# Substitutions in a minibinder against a tetratricopeptide repeat protein

The target is a tetratricopeptide repeat protein from Pseudomonadota.

Target sequence: MRFAFIFLALTSFQSFSQDFESTESDILFLKIQELEQEIAELRNELETQAYLLEKLLNELESIGEESEAELTEEIVDEDIFRFEGINDSQSIDEVYDSAINALENDDLENAKRLLDFFLINFPDAERIPLVLFWLGEISFINGDIDDSFIYFLELVSNHEDHWRAPQSHKRLGDIYLSKDDLDNAKAKYNFVLKNYPNNSVSSIVLQILENME

Starting binder: MIRRQVDQVRILASILEERAIDDDDDALRRFIGAVLSFLDNGDFDDDDADILEEIYRILKAALRAR

In silico complex, binder last:
């Protein structure tokens, strides 16, 4: 199995010019296989951490069995207390985390409701740039292009140094492109290349600009 | 259908990107960058559904691990 992957990678160098469509698919397939290997390594590390946690819990049980109910109740009460005792600043984080959980479960409608609620009720929160990013992405996915534009524009105008700004600039370019506004699309893409040359988004933008020629 | 699948994978990748930044995990950040580049550069059709599903499962597993 390993030698097959190595041999396939070497033959891919020689077959770059044989079939552009097939070559691009083969390169992507090799990247996917690399990602699978990285995930397998992460799963092994997770299994080790779970084993160590289980071992630690068993050691705690053997140390204090007669106070185990009190210790266990303290641990359970602490977890319940943390969950139930969330104050207003932790409530802000809980709203955001609930929206992310909705996104994880492909529930864009509830994610949007929670993020809209966040934007209205916590307009000064540190996470506002992230909220704007997600509302921009949800709107883009839903085809609400004018709303998407407003969210990304607010992010780059009011939070220009945020780490989501490069992708938000790229999305503004994508929106201009979807409207056949090639001049503004190119201006946004070139802005990304100039200001974020080491960001992965610049590799994407470069290819988009080449296809526009 | 395939467009929805691409969007779902992109959402998970973008969530992991945020967590990679919060955890200062450069390896995960580079991995997510490669995934996002693949999603944005690809012209996907129904033949790509299996690959996209595989990426989705990998990202979902990575989310559970963190």

All structures and changes in binding described here are computed predictions, not measurements.

## Helix 1 and its neighbours

The first mutant is I11L+S14D+L63S. In helix 1 of the binder, I11 rests against target L103 and I141, and S14 meets target W134 and R164; in helix 3, L63 lies against target E104. Predicted binding is weaker, so the starting design remains the template, the best design so far. L11 trades target L103 for W134, and S63 hydrogen-bonds to target E104. D14 keeps the serine's contacts but brings a carboxylate near target E137, a repulsion that may contribute.

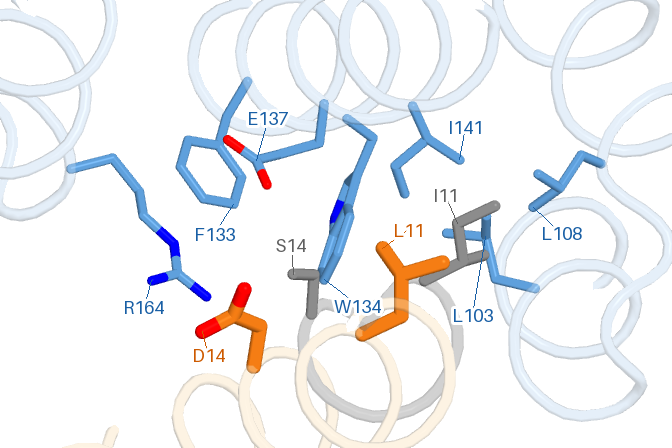
S14D and I11L near target L103, W134, E137 and I141, with old side chains gray, new ones orange and target residues blue. The close-ups each come from a single predicted structure, whose polar contacts are dashed; a bond that most other predictions lack is treated as absent in the text.

R10Q+Y56L replaces a binder arginine near the like-charged target R171 and a helix 3 tyrosine that grazes target E104. The predicted effect is strongly negative, and the model cannot place the binder reliably. The old contacts do not explain this, since removing a repulsion should help.

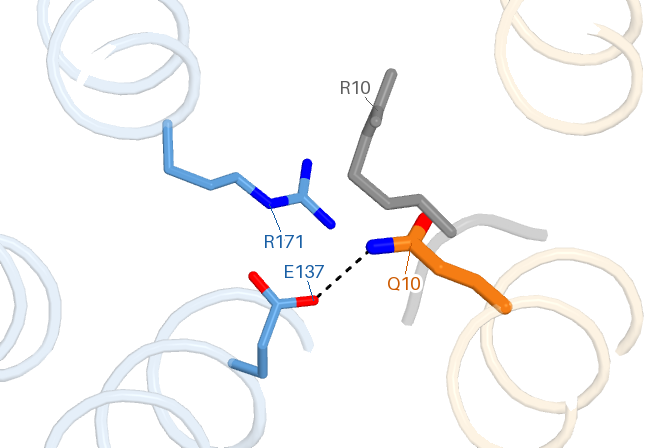
R10Q with target E137 and R171.

In R4I+Q8Y+L63K, the old binder residues R4 and Q8 hold target D106 by a salt bridge and a hydrogen bond, while L63 touches target E104. The mutant comes out behind in the prediction. I4 has no lasting partner, Y8 lies against target D106 and L108, and K63 pairs with target E104. The new ion pair apparently does not repay the lost polar bonds to D106.

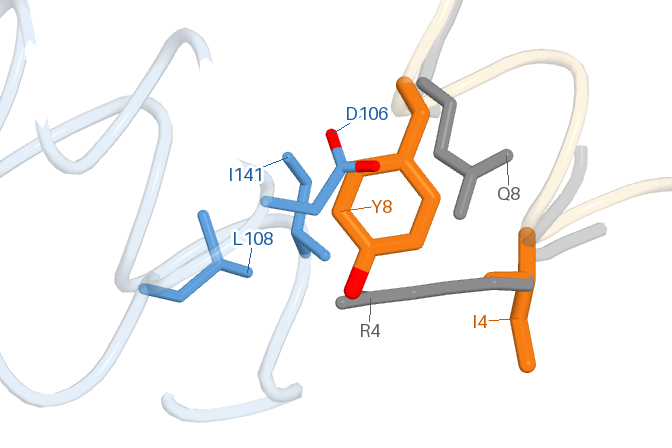
Q8Y and R4I with target D106, L108 and I141.

## Helix 2 and the margins of helix 1

F38N+D40N+I51A alters binder F38, which brushes target L28 and I32; D40, which pairs with target K170 and touches I204; and I51, which has no consistent target contact. Predicted binding is much weaker, and no dependable pose emerges. Neutralizing D40 rules out its salt bridge, while losing two large hydrophobic side chains could loosen the binder's own fold.

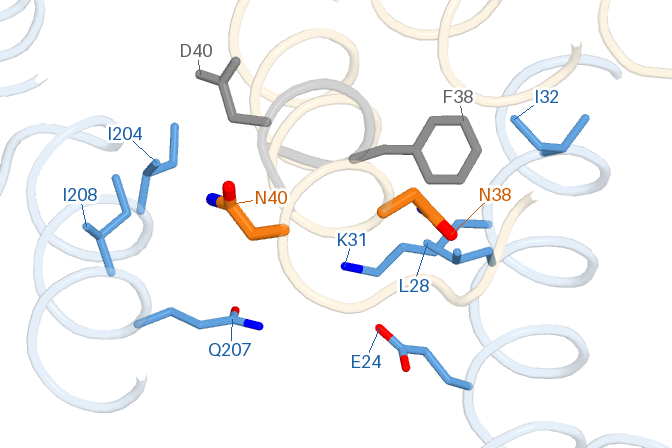
F38N and D40N, overlaid on the template's pose, with target L28, I32, I204 and Q207.

Next is E17R+I21V+F38W. Binder E17 and I21 both lie against target W163, E17 also forms a salt bridge with target R164, and F38 is peripheral. This mutant falls far behind in the prediction. R17 hydrogen-bonds to target S200 instead, and neither V21 nor W38 keeps a partner. Reversing the charge beside target R164 and withdrawing from W163 are plausible causes.

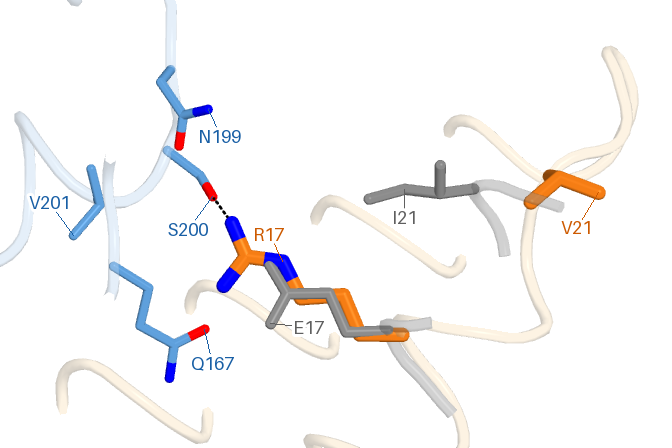
E17R and I21V near target Q167, S200 and V201, with the old binder overlaid on the new pose.

R10T+R19Y+K60A removes basic binder residues: R10 near target R171, R19 paired with target E104, and K60 bonded to that glutamate's backbone. The predicted effect is large and negative. The binder adopts a different pose, with Y19 hydrogen-bonding to target E104, and T10 and A60 only grazing target R171 and L35. Losing positive charge around E104 may undermine the original placement.

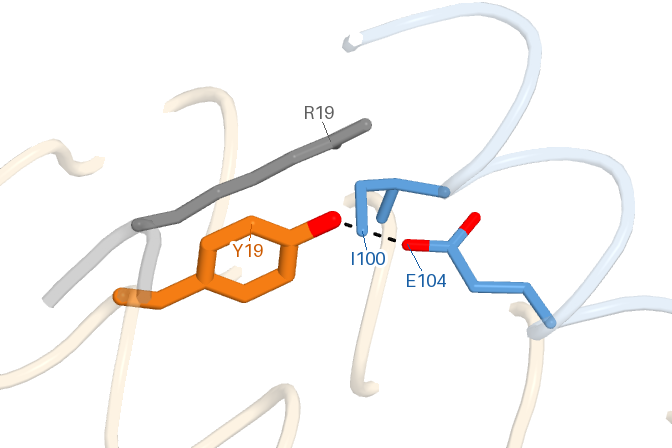
R19Y with target I100 and E104.

L36Q+F38Y changes helix 2 residues that only skim the target, L36 at I204 and F38 at L28 and I32. Predicted binding is essentially unchanged, and the template stays. Q36 lightly touches target Q167 and I204, while Y38 has no stable contact. These marginal positions seem to tolerate some polarity.

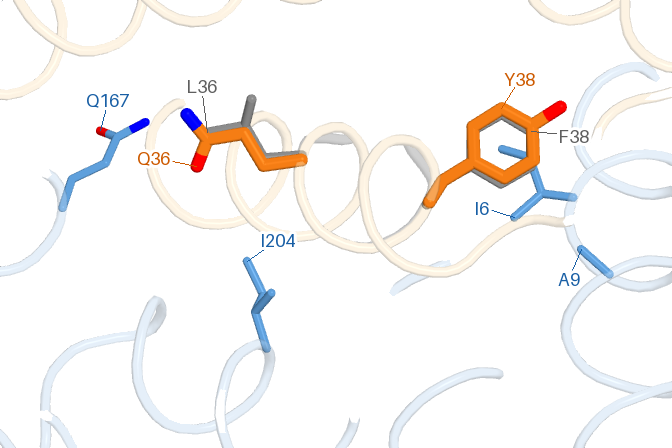
F38Y and L36Q with target I6, A9, Q167 and I204, the old binder overlaid on the new pose.

R4I+I15V changes the binder's salt bridge partner for target D106 and an isoleucine nestled among target I100, L103, E104 and W134. Predicted binding is weaker. V15 keeps the same neighbours, though it may fill the space less well. I4 finds no partner, and binder Q8 loses its hydrogen bond to target D106. Both mutants containing R4I lose these polar bonds and fall behind, suggesting that they matter.

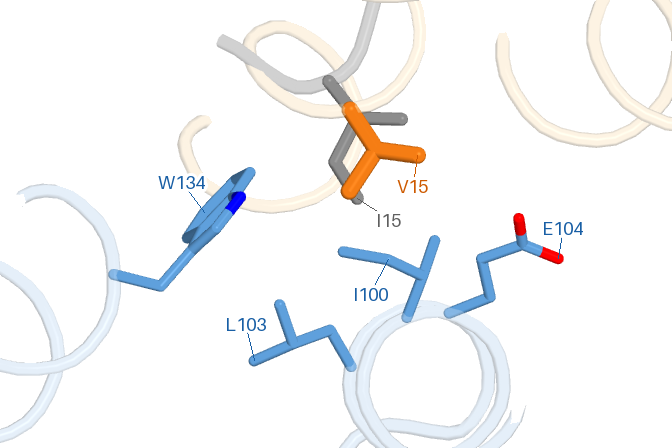
I15V among target I100, L103, E104 and W134.

## The aromatic patch and the flanking helix

E17W+E18T replaces adjacent binder glutamates. E17 contacts target W163 and R164, while E18 hydrogen-bonds to target Y96 and lies against it, L130 and W163. The mutant comes out far behind in the prediction. W17 makes only glancing contacts, and T18 bonds to target R164 but no longer reaches Y96. The loss of both the salt bridge and the tyrosine bond probably contributes.

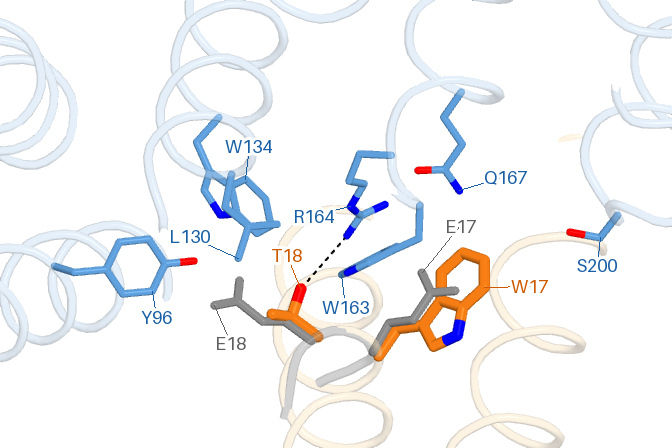
E18T and E17W with target Y96, W163 and R164, the old binder overlaid on the new pose.

E18K+F31L+N41T changes the binder glutamate at target Y96, together with helix 2 residues F31 and N41, which touch target L35 and Q207 respectively. The predicted effect is strongly negative, with no trustworthy pose. Lysine cannot accept the tyrosine's hydrogen bond and brings positive charge toward target R164, which may be the main difficulty.

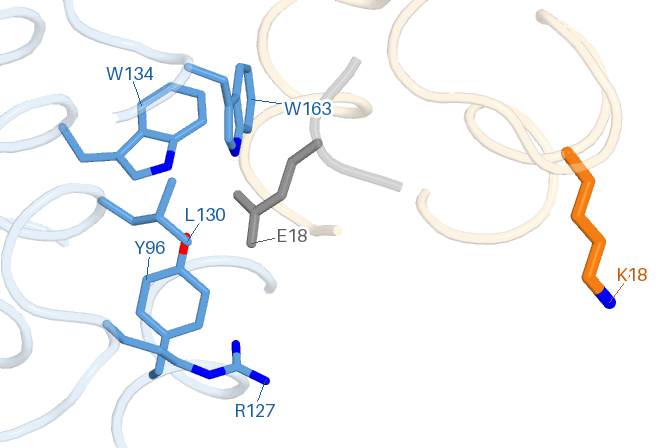
E18K, overlaid on the template's pose, with target Y96, R127, L130 and W163.

In R10E+S37I+F38W, the original binder residues sit near target R171, against I204, and loosely by L28 and I32, respectively. Predicted binding is weaker. E10 gains a salt bridge with target R171 but approaches the acidic E137. I37 meets target S203 and I204, and W38 grazes target I6. Position 10 lies between opposite charges, so reversal may simply exchange one repulsion for another.

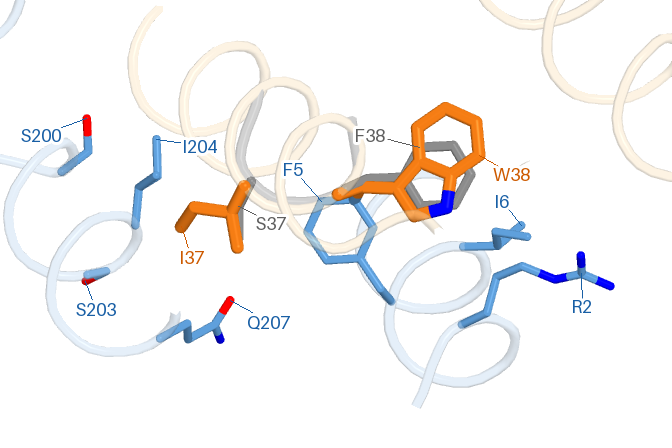
S37I and F38W with target I6, S203 and I204, the old binder overlaid on the new pose.

F31Q+F38L removes the binder rings that touch target L35 and skim L28 and I32. The predicted effect is about neutral, and the template is retained. Neither new residue holds a target contact, so this N-terminal stretch of the target seems to offer little.

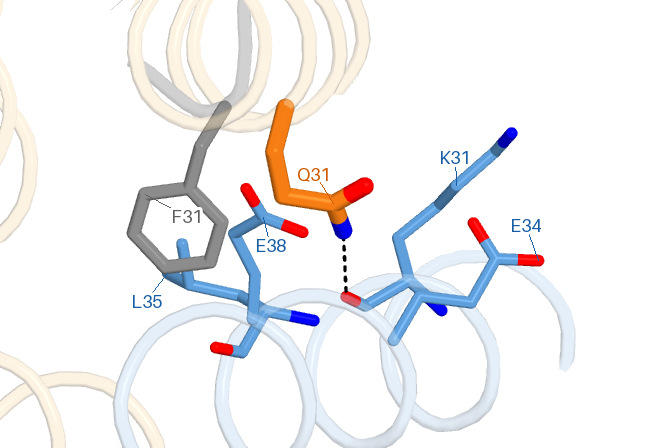
F31Q with target K31, E34, L35 and E38.

E18Q+L63E alters the binder's partner for target Y96 and the leucine against target E104. Predicted binding is far weaker. Q18 preserves the hydrogen bond to Y96, but E63 sits near the like-charged E104, and binder K60 loses its backbone bond there. Either this repulsion or the missing charge at position 18 could be responsible.

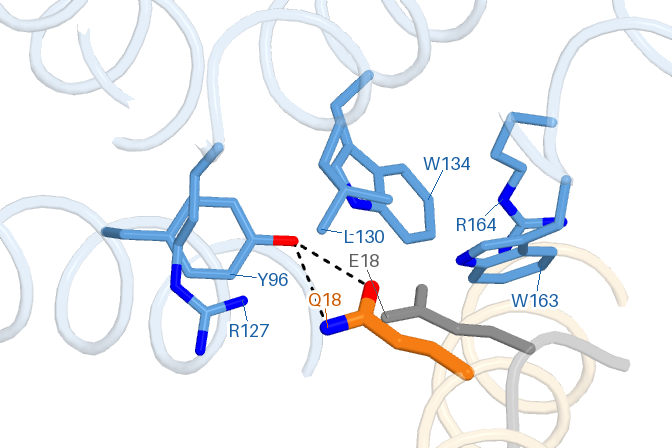
E18Q with target Y96, L130, W163 and R164.

R10F+I11V+E18D changes binder R10 near target R171, I11 on L103 and I141, and E18 at Y96, L130 and W163. It finishes far behind in the prediction. F10 lies against target E137 and R171, and V11 loses I141. D18 pairs with target R164 but leaves Y96 and L130, while binder E17 slips off target W163. Charge alone seems insufficient at position 18, although the other substitutions may share the blame.

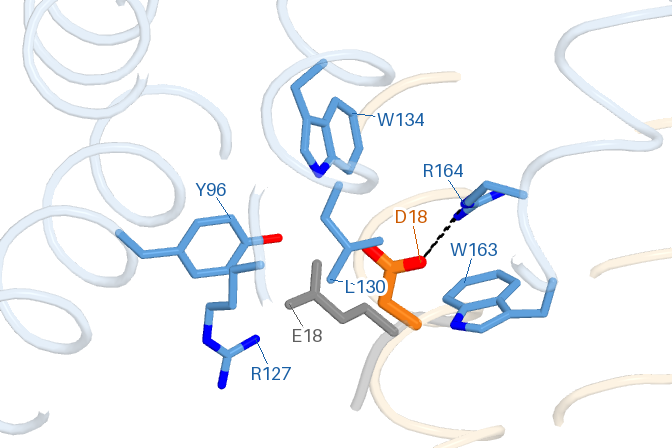
E18D with target Y96, L130, W163 and R164.

## Around target W163 and S200

I21Y+G33F+F38L changes binder I21 on target W163, G33 just within reach of target S200, and the peripheral F38. Predicted binding is stronger, and this mutant becomes the template. Y21 keeps the contact with W163, F33 settles against S200, and L38 has no regular partner. As the pose shifts, binder E18 gains a hydrogen bond to target W134, though binder R10 and D40 approach like charges at target K170 and D174. F38L brought no gain alongside F31Q, so the added aromatic surface is the likelier cause, but neither ring is tested alone.

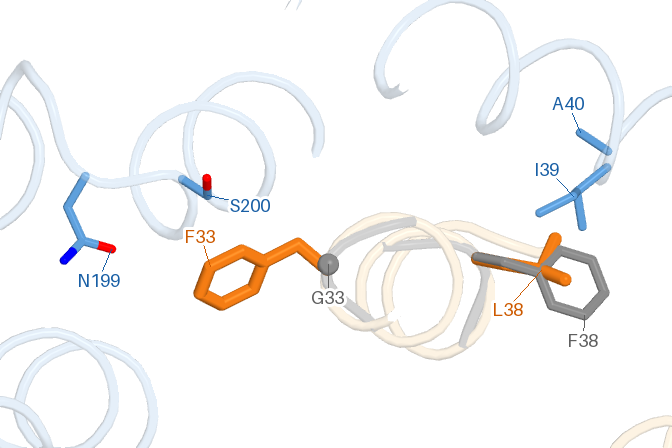
G33F and F38L with target I39, N199 and S200, the old binder overlaid on the new pose.

M1S+E17D changes the binder's first residue, which has no persistent target contact, and the glutamate against target W163 and R164. The predicted effect is positive, and both substitutions join the template. D17 leaves W163 but keeps the R164 salt bridge and adds a hydrogen bond to target Q167. Binder R29 now meets target W163, and F33 extends to target Q167 and V201. Since S1 remains unengaged, the shorter acid probably explains the gain by letting helix 2 seat more closely.

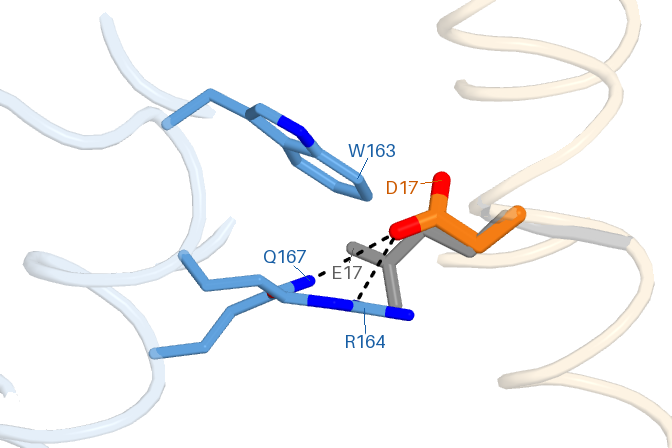
E17D with target W163, R164 and Q167, the old binder overlaid on the new pose.

## Along the length of helix 1

I11T+S14T+D22E alters binder I11 on target L103 and I141, S14 at target W134 and R164, and D22, which has no firm target contact. Predicted binding is much weaker, and the pose is uncertain. Threonine may be too small and polar to replace the isoleucine, and too bulky to replace the serine.

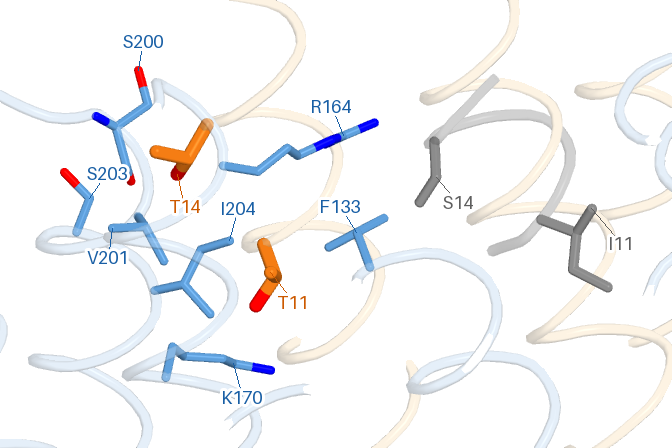
I11T and S14T, overlaid on the template's pose, with target F133, R164, K170 and I204.

Q8R+D22E changes the binder glutamine bonded to target D106 and the same unengaged aspartate. The mutant comes out far behind in the prediction and is not kept. R8 and E22 form salt bridges with target D106 and R127, but in a different pose, which may sacrifice the fit elsewhere. D22E is shared with the preceding mutant, so it may itself be harmful.

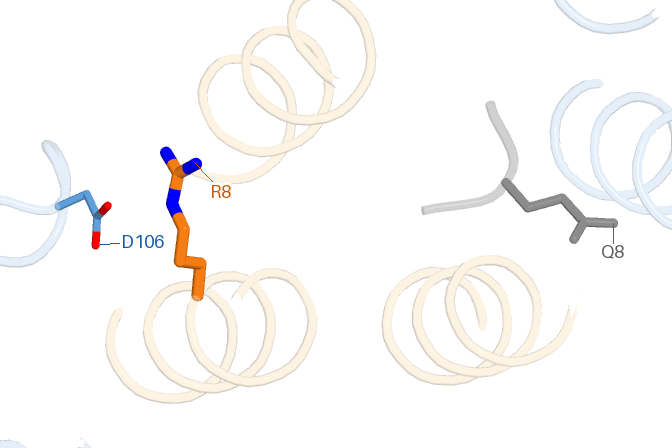
Q8R with target D106, the old binder overlaid on the new pose.

## What the target asks of a binder

The best design is the starting sequence with M1S+E17D+I21Y+G33F+F38L, and its interface is predicted with confidence.

Final binder: SIRRQVDQVRILASILDERAYDDDDDALRRFIFAVLSLLDNGDFDDDDADILEEIYRILKAALRAR

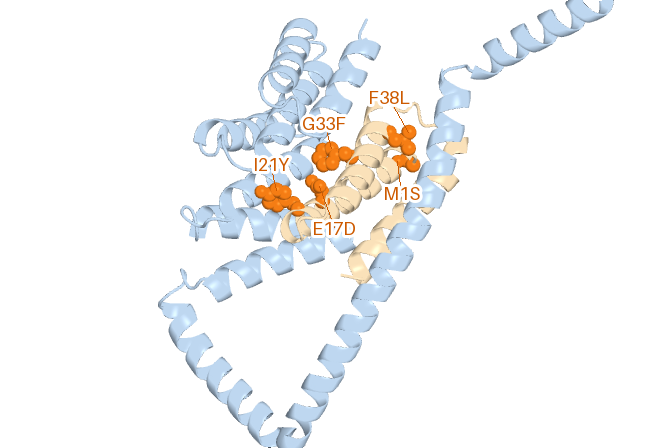
The final complex, with the target pale blue, the binder pale orange and side chains that differ from the start as orange spheres.

Because every mutant combines substitutions, preferences at single positions remain inferences. The predictions favor a binder whose first helix sets I11 and I15 against the hydrophobic surface of target I100, L103, W134 and I141, with a small serine at position 14. Around these, they favor binder R4 and Q8 at target D106, an aspartate at 17 for target R164 and Q167, and a glutamate at 18 for target Y96 and W134.

Aromatic residues appear to suit binder position 21, against target W163, and position 33, against target S200, V201 and I204. Binder D40 at target K170 and K60 at target E104 are worth retaining, while positions 31, 36 and 38 tolerate some change.

The predictions discourage shortening the central isoleucines, replacing binder E18, putting a basic or bulky residue at 17, and placing acids beside target E104 or E137. Every mutant that replaces binder R10 also falls behind, despite that arginine's like-charged neighbours. A new salt bridge alone is a poor guide, since several appear in mutants with weaker predicted binding.